Researcher: The target is Cmr5, a CRISPR type III-B/RAMP module-associated protein from Bacillota: MMSNRPISTIEGGRASFAFSEVKKFVETHREHAKDYRSYVKKMPAMIQVNGLGQTLAFYYSKKNKKAYYEIYQTITSWLKKEFPQFFTKEQTLVEVVINLDSSDYRMFTIEVMALLNWMRKFVDGMVEVKEGES

The starting nanobody, numbered sequentially along its chain, is: QVQLVESGGGLVQAGGSLRLSCAASGFTFTIDQEAWYRQAPGKEREWVAAIIPADGSTKYADSVKGRFTISRDNAKNTVYLQMNSLKPEDTAVYYCYVYASRDYWGQGTQVTVSA

Modeller: Every structure and binding effect discussed here is predicted by computation, not measured.

Researcher: What does Q33→F/S57→D/Y99→P/D103→N do to the nanobody?

Modeller: In CDR1, Q33 hydrogen-bonds to the backbone of target K80. In CDR3, Y99 rests against target S77 and K80, and D103 forms a salt bridge with K80. S57 in CDR2 has no lasting contact. The variant is predicted to bind far more weakly than the starting design, our reference, and cannot be placed reliably. Disturbing three partners of K80 may be why.

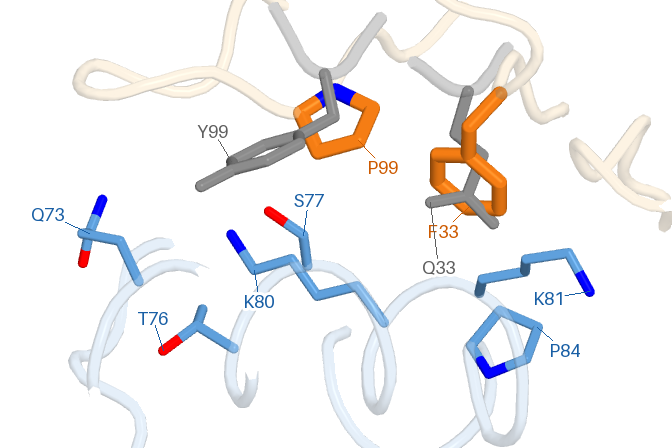
Q33→F/Y99→P overlaid on the reference pose near target S77, K80 and K81, with old side chains gray, new ones orange and target residues blue. Dashes in these pictures mark polar contacts in a single prediction; some don't hold up in repeat predictions, and the text doesn't count them.

Researcher: And K59→R/Y97→F/Y99→R/D103→R?

Modeller: K59 in CDR2 meets target E82 through packing, a salt bridge and a backbone hydrogen bond, while Y97 in CDR3 grazes target K80. Predicted binding is greatly reduced, with no dependable pose. Arginines at 99 and 103 could repel that lysine.

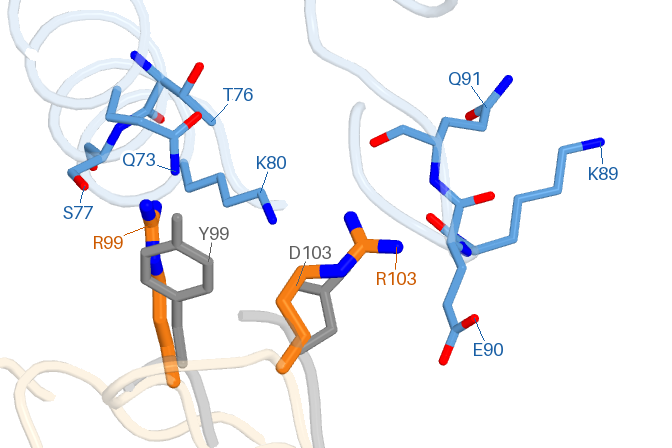
Y99→R/D103→R overlaid on the reference pose near target S77, K80 and E90.

Researcher: What about Q33→Y/Y99→F?

Modeller: Both original residues contact target K80. The variant scores far below the reference, and its position is uncertain. Losing the glutamine's hydrogen bond could matter, as could losing the tyrosine's hydroxyl.

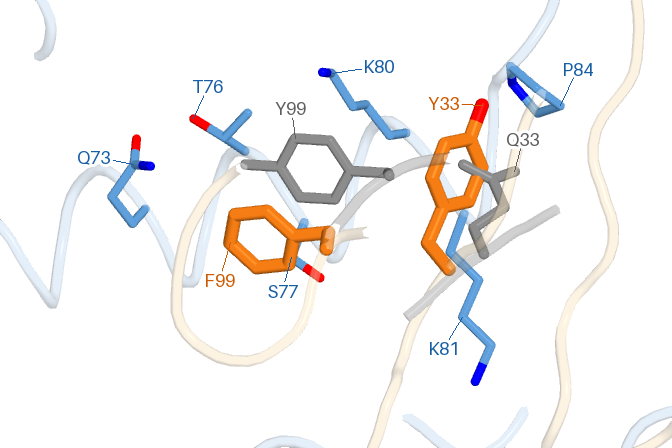
Q33→Y/Y99→F with target S77, K80 and K81.

Researcher: How does S101→I/D103→N fare?

Modeller: S101 in CDR3 just brushes target Q73, and D103 pairs with target K80. The swaps are predicted to impair binding severely, leaving no clear pose. Asparagine lacks the charge for a salt bridge, though the bulkier isoleucine may contribute.

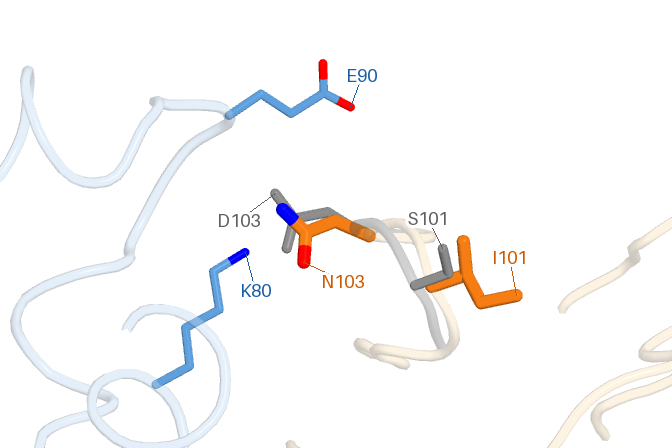
S101→I/D103→N overlaid on the reference pose near target K80 and E90.

Researcher: And F29→V/Q33→F/A54→S/S101→G?

Modeller: F29 in CDR1 and A54 in CDR2 have no regular partner, so the contacts at stake are Q33's with target K80 and S101's faint one with target Q73. The set is predicted to be strongly deleterious, and the pose is unresolved. Phenylalanine's inability to hydrogen-bond like glutamine is one possible cause.

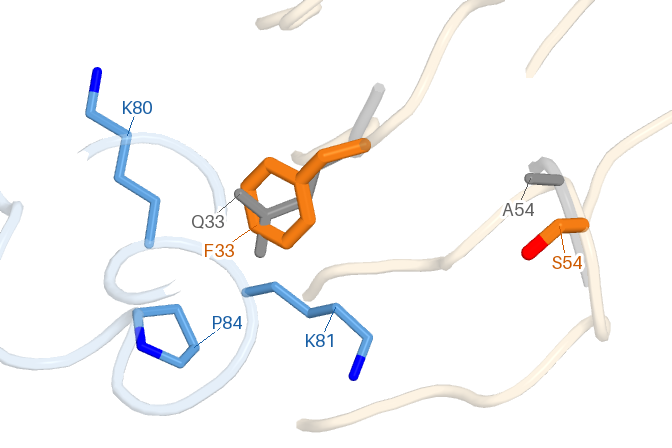
Q33→F/A54→S with target K80, K81 and P84.

Researcher: What happens with F29→V/Q33→K/I52→T/A54→S?

Modeller: Besides Q33, this alters I52 in CDR2, which lies against target K81. Predicted binding is much reduced, with no trustworthy placement. A lysine may be unwelcome beside target K80 and K81, and threonine offers less hydrophobic surface than isoleucine.

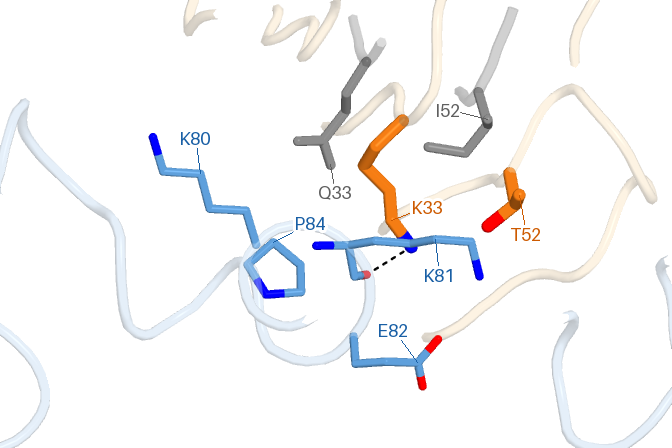
Q33→K/I52→T with target K80, K81, E82 and P84.

Researcher: And K59→T/Y99→F?

Modeller: K59 pairs with target E82, and Y99 covers target S77 and K80. This variant scores far below the reference and finds no convincing pose. Short, neutral threonine cannot keep the salt bridge, but its effect cannot be separated from the phenylalanine's.

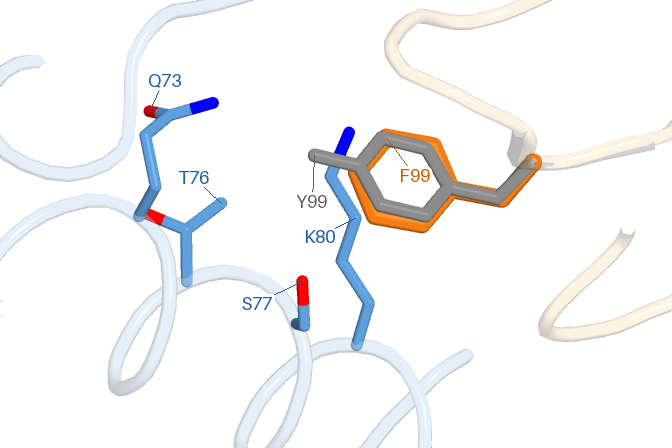
Y99→F overlaid on the reference pose near target Q73, T76, S77 and K80.

Researcher: What about Y97→R/Y99→D/S101→A/D103→Y?

Modeller: These CDR3 residues all touch target K80, except S101, which skims target Q73. The variant is predicted to bind much more weakly, in no well-defined position. It gives up both the ring at 99 and the acid at 103, which plausibly undermines the grip on K80.

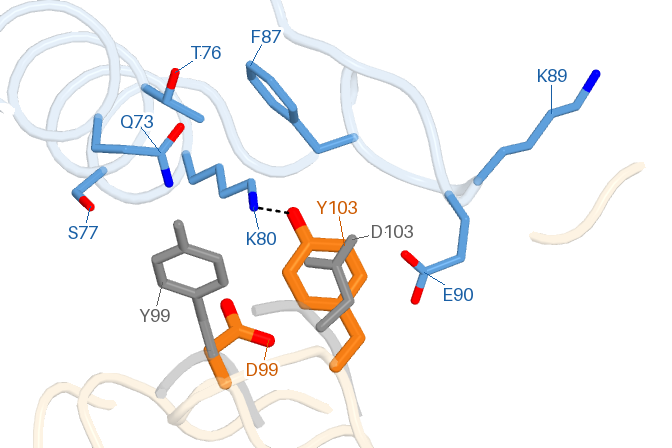
Y99→D/D103→Y with target S77, K80 and E90.

Researcher: And Q33→Y alone?

Modeller: Q33 supplies the hydrogen bond to target K80's backbone. This single swap is predicted to impair binding severely, and no reliable pose remains. The site seems to suit a slender amide better than a bulky ring. The swap could also account for the Q33→Y/Y99→F result by itself.

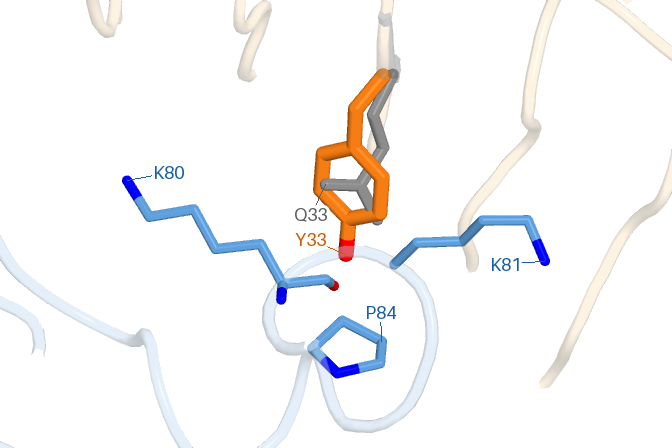
Q33→Y overlaid on the reference pose near target K80, K81 and P84.

Researcher: How about F29→V/Y97→F/Y99→Q/S101→N?

Modeller: Only Y99 has substantial contacts here, with target S77 and K80. Predicted binding is improved, and this becomes the reference. Q99 still lies against K80 and adds a hydrogen bond to S77's backbone, while V29, F97 and N101 make no lasting contact. Nanobody Q33 now also packs against target K81, and D103 against K80. The new hydrogen bond may help, but no swap is isolated.

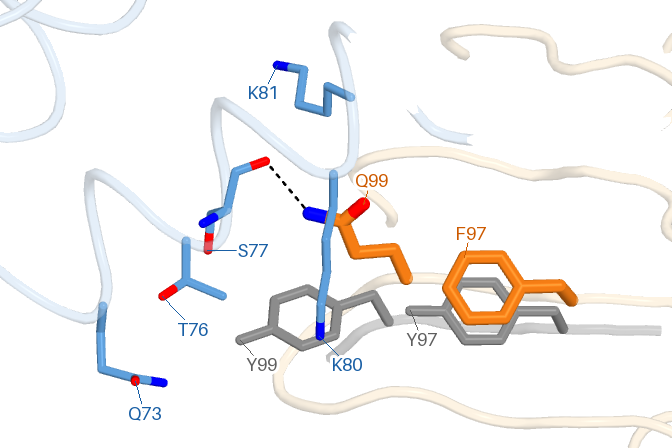
Y97→F/Y99→Q with target S77, K80 and K81.

Researcher: What does D32→E do?

Modeller: D32 in CDR1 only just reaches target K81. The swap is predicted to be beneficial and is carried forward. E32 packs against K81 and forms a salt bridge with it, and nanobody Q99 gains another hydrogen bond to target S77. The extra methylene probably provides enough reach to outweigh having the like charge of target E21 nearby.

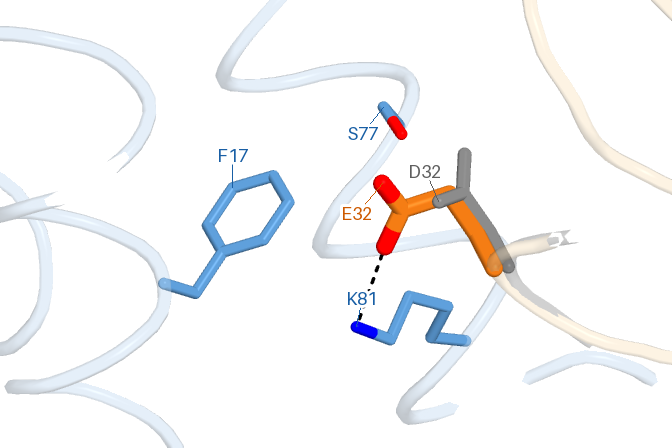
D32→E with target F17, S77 and K81.

Researcher: And E32→H/Q33→Y/Q99→Y/D103→K?

Modeller: E32 and Q33 contact target K81, Q99 bonds to target S77, and all but E32 touch target K80. The variant scores far below the reference and cannot be positioned with confidence. It includes Q33→Y, already damaging in prediction, and removes both acids facing the target's lysines.

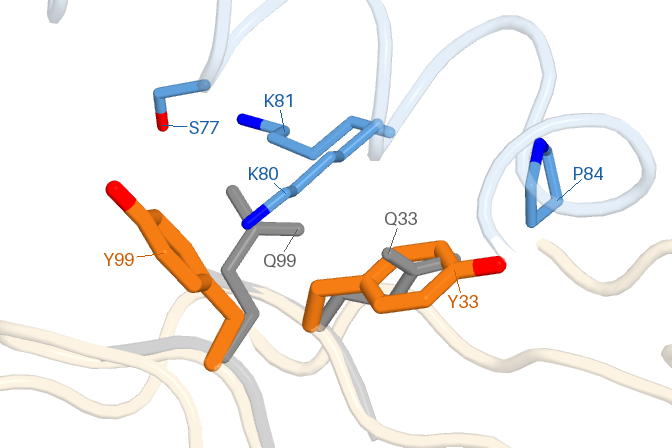
Q33→Y/Q99→Y overlaid on the reference pose near target S77, K80 and K81.

Researcher: What about Q99→W/N101→S?

Modeller: Q99 engages target S77 and K80, whereas N101 has no steady partner. This variant is predicted to bind more tightly and becomes the reference. W99 spreads across target Q73, T76, S77 and K80 and hydrogen-bonds to S77, while the backbone of the restored S101 bonds to Q73.

The pose shifts. Nanobody E32 trades its contacts with target K81, salt bridge included, for a hydrogen bond to S77, and Q33 packs against K80 instead of K81. Framework W105 gains packing against target T88. Tryptophan's broad ring and NH donor plausibly suit this helix face, though the serine may share the credit.

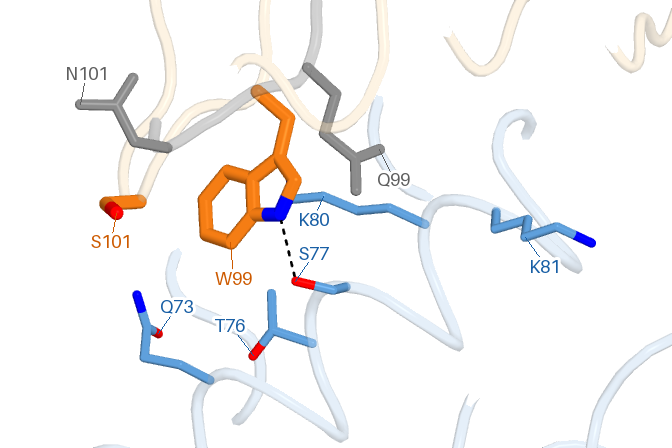
Q99→W/N101→S with target Q73, T76, S77 and K80.

Researcher: And A54→E?

Modeller: A54 makes no consistent contact with the target. Predicted binding is essentially unchanged, so the reference keeps alanine. Glutamate finds no partner either, which probably explains the neutral result.

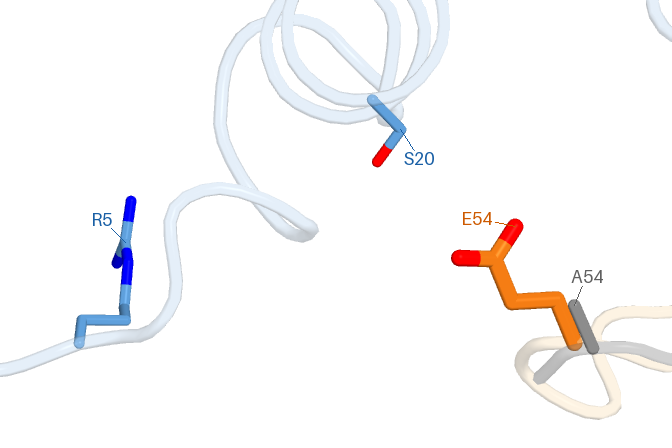
A54→E with target R5 and S20.

Researcher: What about E32→T/Q33→Y/P53→Q/A54→W?

Modeller: E32 bonds to target S77 and Q33 to target K80, while P53 and A54 in CDR2 have no regular contacts. The swaps are predicted to be highly deleterious, leaving the pose uncertain. Q33→Y may be enough to explain this, so little follows about the others.

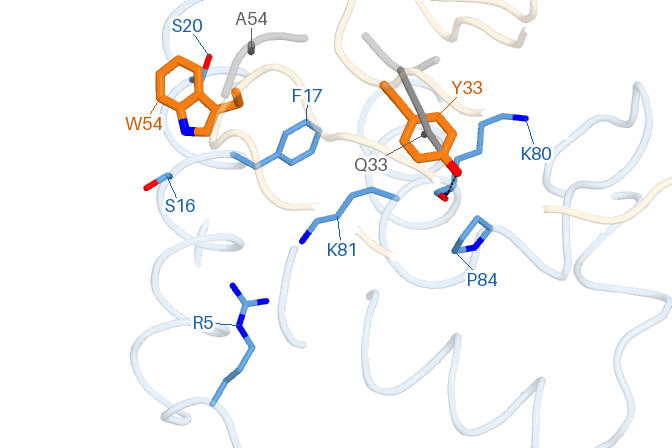
Q33→Y/A54→W with target F17, S20, K80 and K81.

Researcher: Which design is best overall?

Modeller: The one carrying F29→V/D32→E/Y97→F/Y99→W. It is predicted to bind far more tightly than the start, with a confidently modelled interface: QVQLVESGGGLVQAGGSLRLSCAASGFTVTIEQEAWYRQAPGKEREWVAAIIPADGSTKYADSVKGRFTISRDNAKNTVYLQMNSLKPEDTAVYYCFVWASRDYWGQGTQVTVSA

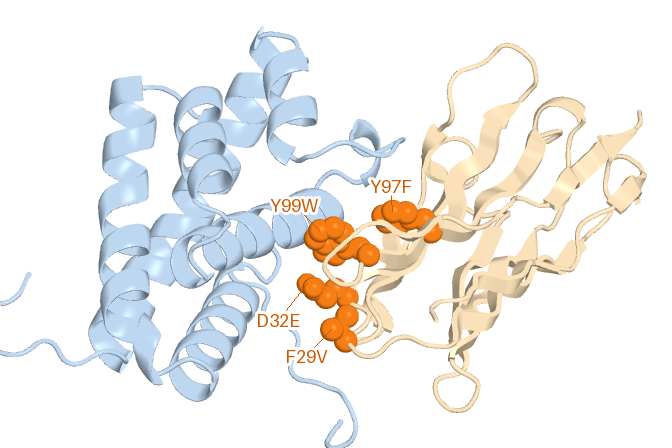
The final complex, with the target pale blue, the nanobody pale orange and side chains that differ from the start as orange spheres.

Researcher: What does this target want from a binder?

Modeller: The predictions favor surrounding target K80, with nanobody Q33 bonding to its backbone, D103 pairing with its charge and W99 covering it along with Q73, T76 and S77. They prefer glutamate to aspartate at 32, although its partner depends on the pose.

The best design also keeps hydrophobic I52 against target K81, and K59 bonded to the backbones of K81 and E82. Framework aromatics hold the neighboring stretch: W47 on target P84 and Q85, Y37 bonded to the backbones of P84 and F87, and W105 on T88 and K89. These aromatics are never varied, so their importance is inferred from contacts.

The clearest thing to avoid is tyrosine at 33. Every other replacement of Q33, and any of I52, K59 or D103, also accompanies a large predicted loss, though only in combination with other swaps. Added positive charge near target K80 and K81 looks similarly risky.